Researcher: The target is L-rhamnose mutarotase from Zhihengliuella: MDATSGTIAGLVELGPEVTTTRACFLLHIRPERLAEYVEVHQRVWPRMLDALRRHGWRNYTLFLREDDGLVVGYFEADDVAAAQAAMDADPVNAEWQAEMAQFFVEDSVQEALLPYFRLPE

The starting minibinder is: MSEEERLALALRNANIMIKVLKKHFKEEGFSDKDFDAAAKEAKEDIKKNKGKGFNQQKFYFKLKRLVKAR

Computed backbone of the complex, before any changes:
Amino acid sequence: MDATSGTIAGLVELGPEVTTTRACFLLHIRPERLAEYVEVHQRVWPRMLDALRRHGWRNYTLFLREDDGLVVGYFEADDVAAAQAAMDADPVNAEWQAEMAQFFVEDSVQEALLPYFRLPE
Amino acid sequence: MSEEERLALALRNANIMIKVLKKHFKEEGFSDKDFDAAAKEAKEDIKKNKGKGFNQQKFYFKLKRLVKAR
């Protein structure tokens, strides 16, 4: 009889082939700046796009809950922790994040979500 | 990553962000003098924590609070 670790994360039985290859996170955007935030994402800098591709981000998609400015980010990579670390180290990302900072709800943070189910193939 | 590498990366990212943010804060009406002083203080905090827990979004809000306090 398997015992849980006493945490919700401890209940998850997905293997690393799933848990290390996709990431999902939340961002909180000021509702009064939301249209502007969406519009700037229609014209993301070419060198920012190149950096994402260079660091192995695939299927990177941002989803919006318009009512309150909740943004859900999702991407895939060979190793999402390594891909995120590579972007965090890239100067272009520091520039991009500085430009985007004005849109975030005061004292909000990017929140990583736990994968807990994947449809088996 | 070593502690030394973590600190170096955090400070590099902070310096890049400060360069970009200076223009934005000036446009919002903050003086360059107050901004530069706040940026110096924010970087000293990174050094005290040896880069631990550095996050670009948190850094922005920390810097904004320091500028507004002046």

Modeller: All structures and binding effects here are computed predictions, not measurements.

Researcher: Binder L9 and R12 contact target A89, R12 through a backbone hydrogen bond, while binder F61 lies against target loop F104 to D107. What verdict would you give L9Y+R12E+F61L?

Modeller: Unfavourable; predicted binding falls sharply. No reliable complex emerges, and the three mutations' effects can't be separated.

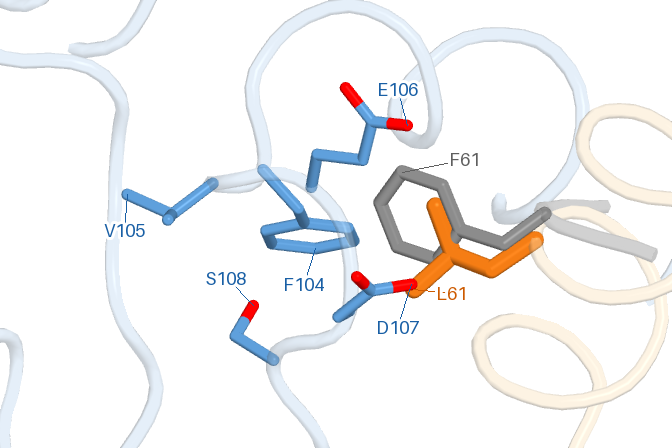
F61L beside target F104 to S108, with the old side chain gray, the new one orange and target residues blue. Dashes in these pictures mark polar contacts in a single prediction; the description keeps to bonds found in a majority of the models.

Researcher: Binder I16 touches target P91, A94 and E95; binder Q57 touches target F104 and V109 and hydrogen-bonds to S108. How would I16F+Q57R+F61L compare with the baseline?

Modeller: Much lower predicted affinity, with no dependable placement. Both mutants so far contain F61L, but neither isolates it.

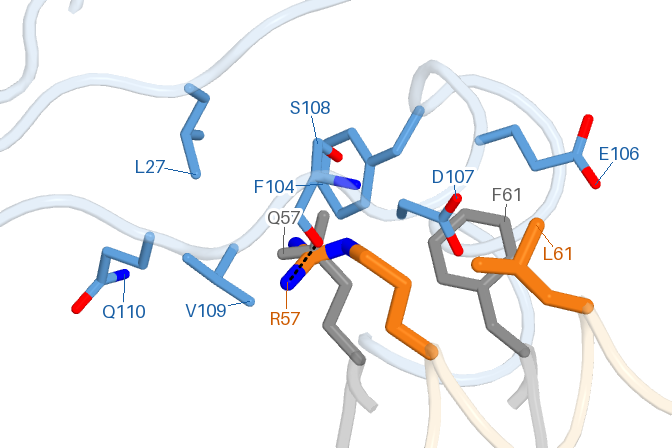
Q57R and F61L near target L27, F104 and E106 to Q110.

Researcher: What's the verdict on L9Q alone, replacing the leucine against target A89?

Modeller: Unfavourable, with far weaker predicted binding and an uncertain pose. A polar amide probably covers alanine's methyl group less well than leucine does.

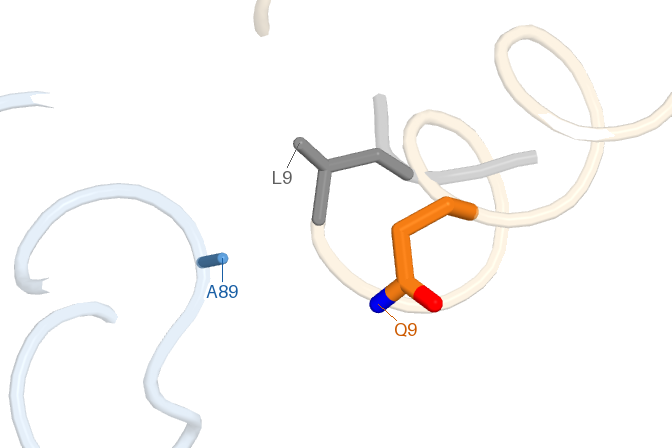
L9Q, overlaid on the earlier pose, beside target A89.

Researcher: What's the likely effect of Q57R alone, at the glutamine bonded to target S108?

Modeller: Likely a large loss in binding, with no trustworthy complex. Arginine may be too long to reproduce glutamine's hydrogen bonds to that loop.

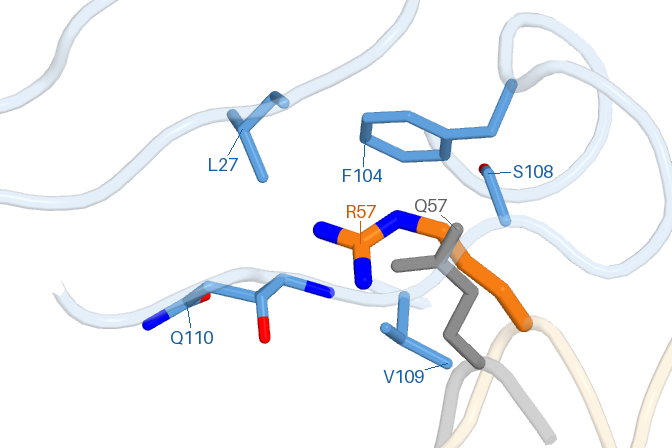
Q57R among target L27, F104, S108, V109 and Q110.

Researcher: Binder L21 rests on target A98. Does L21M undermine the baseline?

Modeller: Yes, predicted binding suffers badly, and the pose is unresolved. Both residues are hydrophobic, so leucine's branched shape may matter, though this contact hardly explains so large a loss.

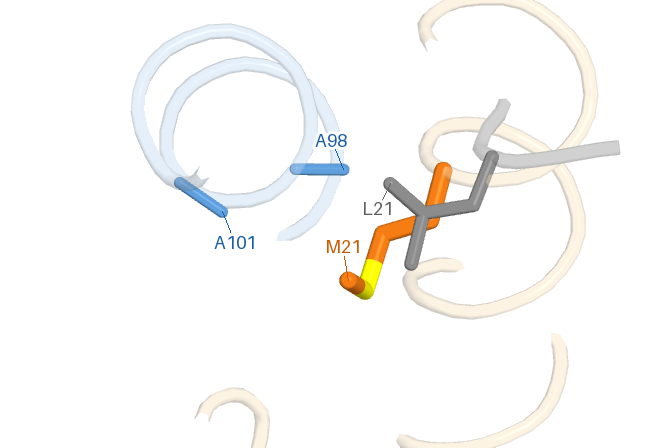
L21M, overlaid on the earlier pose, near target A98 and A101.

Researcher: Binder H24 hydrogen-bonds to target E99. Characterise the outcome of H24M.

Modeller: Improved binding is predicted, so H24M joins the baseline. Methionine gives up the hydrogen bond and lies against target Q102. Hydrogen bonds exposed to water often contribute little, so nonpolar packing may be worth more here.

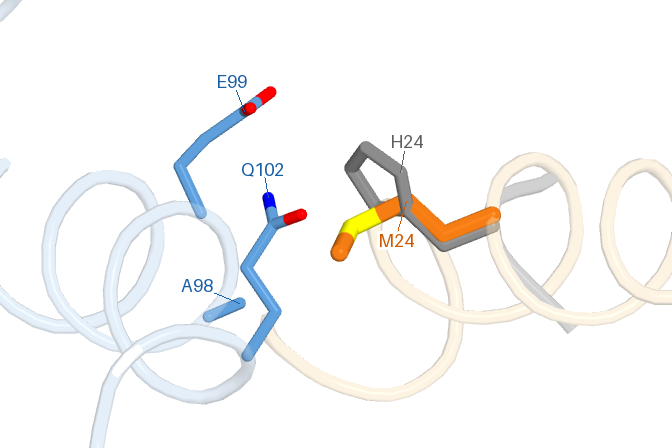
H24M beside target A98, E99 and Q102.

Researcher: Binder M17 sits against target A94 and A98. What verdict would you give M17F?

Modeller: Unfavourable; computed binding drops steeply. The ring keeps both alanines and reaches target Q97, but neighbouring contacts rearrange: binder L9 leaves target A89, and binder N13 loses its hydrogen bond to target D88. The rigid ring probably disturbs how the first helix sits.

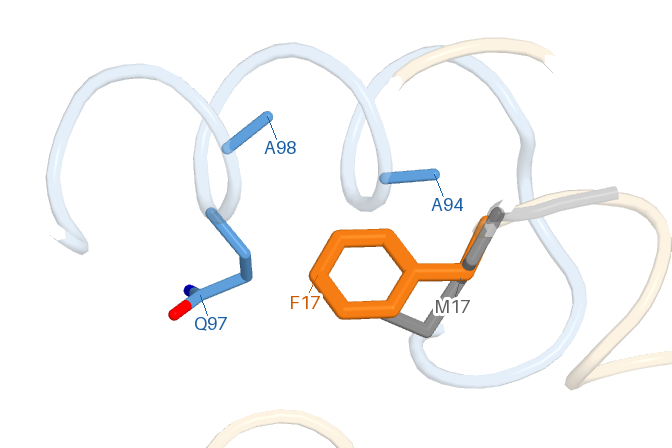
M17F near target A94, Q97 and A98, with the old binder overlaid on the new pose.

Researcher: Binder N15 has no lasting target contact. How would a mutant differing only by N15D compare?

Modeller: Far lower expected affinity, without a credible pose. The contacts don't explain it, although added negative charge could be unwelcome near this acidic site.

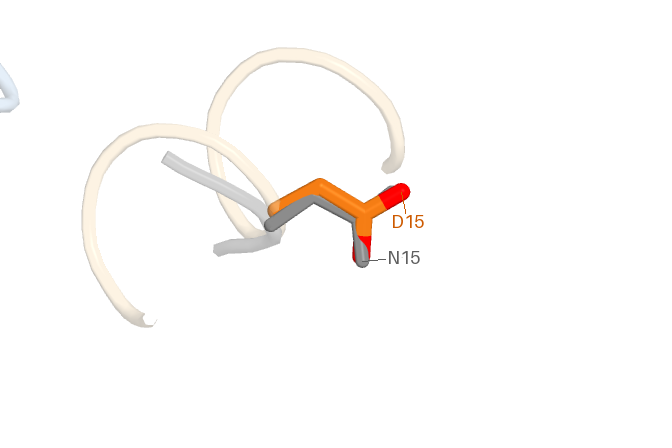
N15D, overlaid on the earlier pose, with no target residue close enough to draw.

Researcher: Binder N13 bonds to target D88's backbone and touches A94. Binder K50 has no steady partner, and binder R65 forms a salt bridge with target D107. What's the verdict on N13D+K50G+R65K?

Modeller: Unfavourable, with much weaker modelled binding. K65 keeps the salt bridge and G50 stays uninvolved, but the pose shifts, leaving D13 against target A89. Aspartate lacks asparagine's side-chain hydrogen-bond donor and may repel target D88, though the other mutations could contribute.

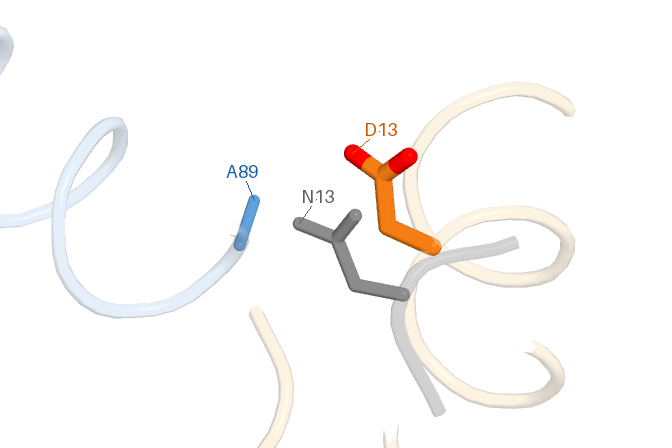
N13D beside target A89, with the old binder overlaid on the new pose.

Researcher: Binder M17 and L21 share target A98, while binder Q57 holds the target loop. What's the likely effect of M17I+L21E+Q57D?

Modeller: Likely a major loss in binding; no clear arrangement emerges. Adding two carboxylates against an acidic surface, one replacing a hydrophobic contact, is a plausible cause.

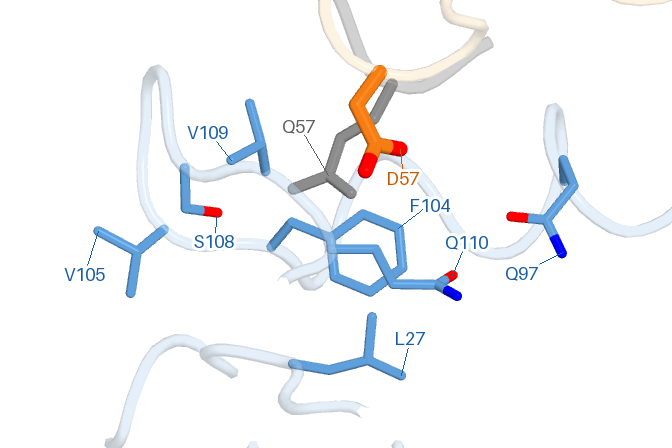
Q57D, overlaid on the earlier pose, with target residues including F104, S108 and V109.

Researcher: Binder M1 and N49 lack stable target contacts, and binder Q56 touches target Q97. Does M1Q+N49L+Q56K undermine the baseline?

Modeller: No, it improves predicted binding, and all three mutations carry forward. K56 keeps target Q97, adds A94, and forms both a salt bridge and a backbone hydrogen bond with D88. Binder Q57 also gains a bond to target Q110's backbone. Q1 and L49 remain unengaged, so lysine's pairing with D88 is the likeliest explanation, though it isn't isolated.

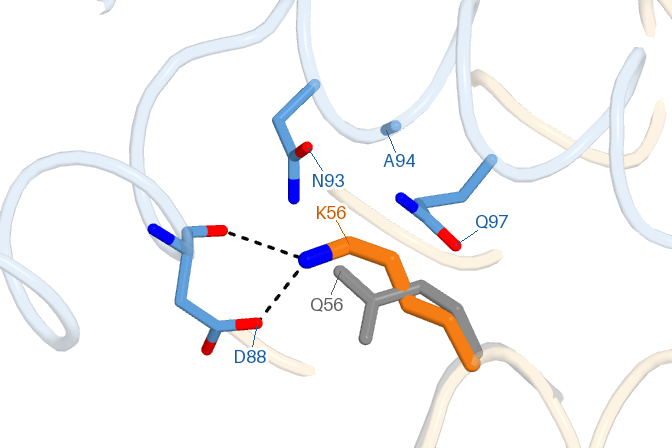
Q56K among target D88, N93, A94 and Q97.

Researcher: Binder N13 bonds to target D88, binder K58 touches target V109, and binder F61 covers target F104 to D107. Characterise the outcome of N13K+K58W+F61Y.

Modeller: Severely impaired binding is predicted, with no settled pose. All three side chains grow, so crowding is possible, but none can be singled out.

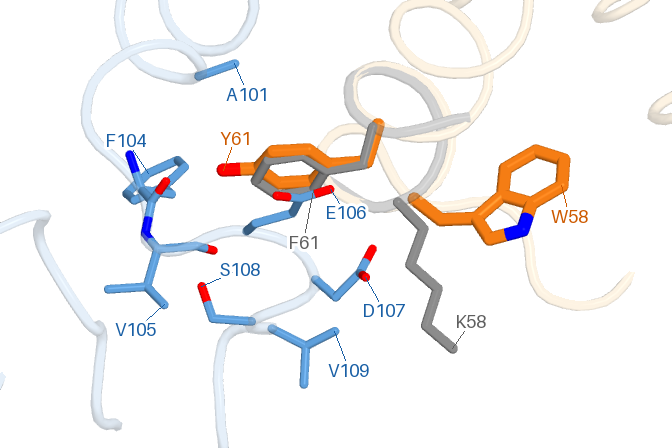
F61Y and K58W, overlaid on the earlier pose, near target A101 and F104 to V109.

Researcher: Binder I16 and V20 lie along the target helix between P91 and E99; binder Q57 bonds to target S108 and Q110. What verdict would you give I16M+V20H+Q57L?

Modeller: Unfavourable; predicted binding goes far down. M16 retains isoleucine's partners, while H20 trades target E95 for W45 and hydrogen-bonds to E99. L57 touches target A101 and F104 but loses the loop hydrogen bonds. That loss may outweigh histidine's new bond, although the mutations are confounded.

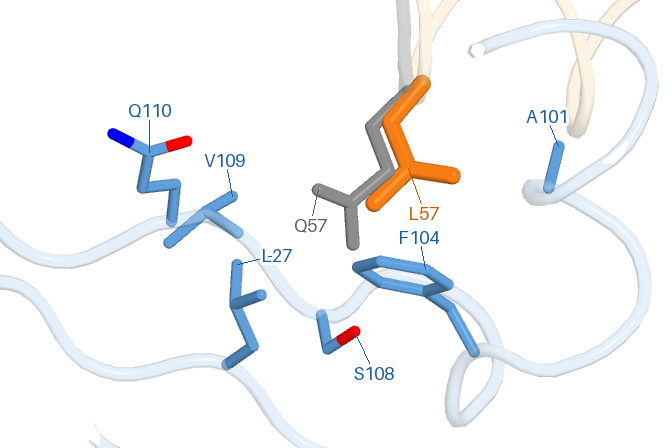
Q57L with target residues including A101, F104, S108 and Q110.

Researcher: Binder K56 engages target D88, A94 and Q97. How would K56R compare with the baseline?

Modeller: Much lower modelled affinity. Arginine keeps the salt bridge and the Q97 contact, but the backbone hydrogen bond disappears, and both it and binder N13 lose target A94. Charge alone seems insufficient; the broad guanidinium group probably fits poorly where lysine's compact amine sits.

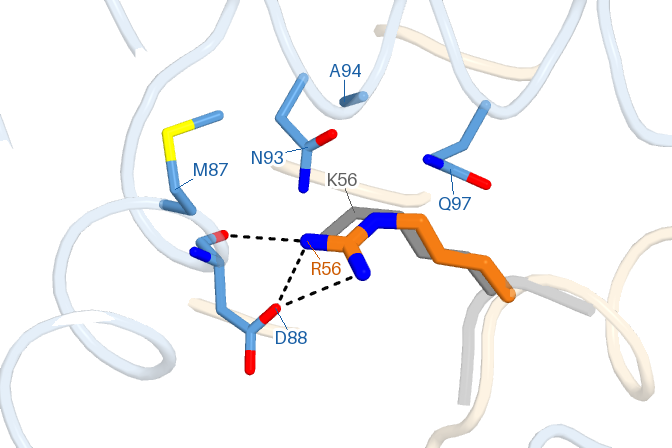
K56R near target M87, D88, N93, A94 and Q97.

Researcher: Binder N13 and K56 both bond to target D88, and binder K58 meets target V109. What's the verdict on N13Y+K56F+K58N?

Modeller: Unfavourable, with far weaker computed binding. Y13 touches target D88 and A94, F56 touches only target Q97, and N58 has no steady partner. Losing the polar bonds to D88 probably costs more than the aromatic packing returns.

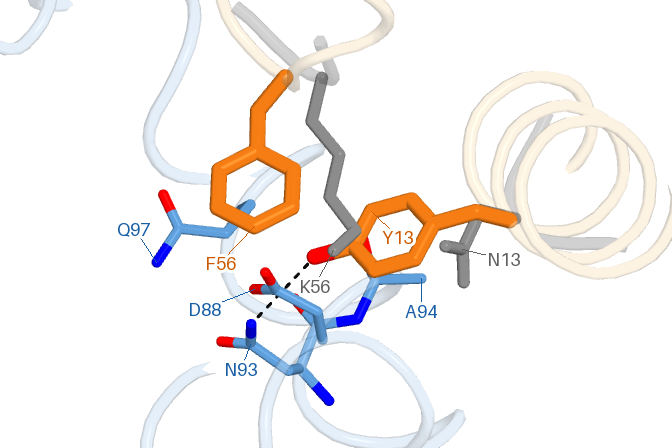
K56F and N13Y beside target D88, N93, A94 and Q97.

Researcher: Binder I16 nestles among target P91, A94 and E95. What's the likely effect of I16Y?

Modeller: Likely a loss in binding. Tyrosine keeps only P91, binder N13 leaves target A94, and binder Q57 loses a hydrogen bond to target S108. The ring may be too bulky to sit flush against the helix.

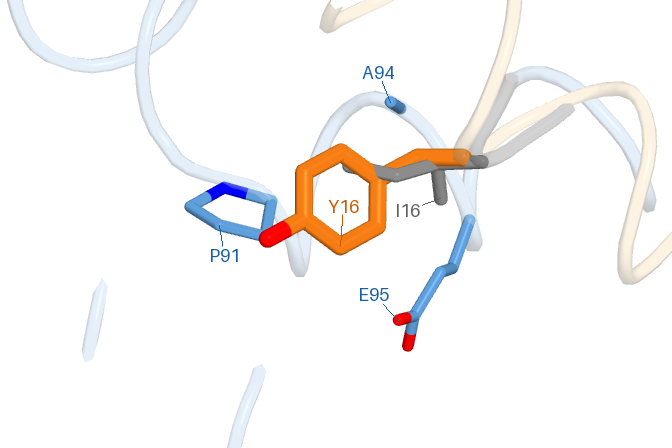
I16Y beside target P91, A94 and E95.

Researcher: Which design comes out best overall?

Modeller: The one carrying M1Q+H24M+N49L+Q56K. It has a confidently modelled interface and is predicted to bind far better than the start: QSEEERLALALRNANIMIKVLKKMFKEEGFSDKDFDAAAKEAKEDIKKLKGKGFNKQKFYFKLKRLVKAR

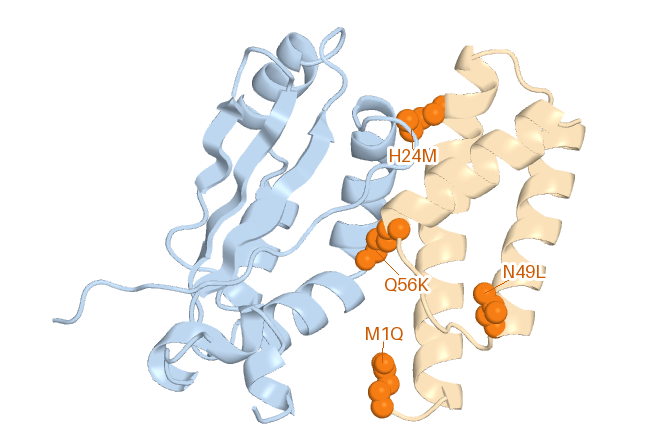
The final complex, with the target pale blue, the binder pale orange and side chains that differ from the start as orange spheres.

Researcher: What does this target want from a binder?

Modeller: The predictions favour non-aromatic hydrophobic side chains along the target's alanine-rich helical surface, from A89 to Q102. The binder's first helix supplies L9, I16, M17, V20, L21 and M24.

They also favour well-placed hydrogen-bond donors: binder N13 and K56 at target D88, where lysine adds a salt bridge, and binder Q57 at target S108 and Q110. Along that target loop, the best design retains binder K58, the aromatic F61 and the positive R65 opposite target D107, although none of those three is mutated alone.

The predictions argue against aromatic rings at binder positions 16 and 17, glutamine at 9, arginine at 57 and probably extra negative charge near this acidic site. Even the conservative L21M and K56R fare badly, suggesting that shape matters alongside hydrophobicity and charge.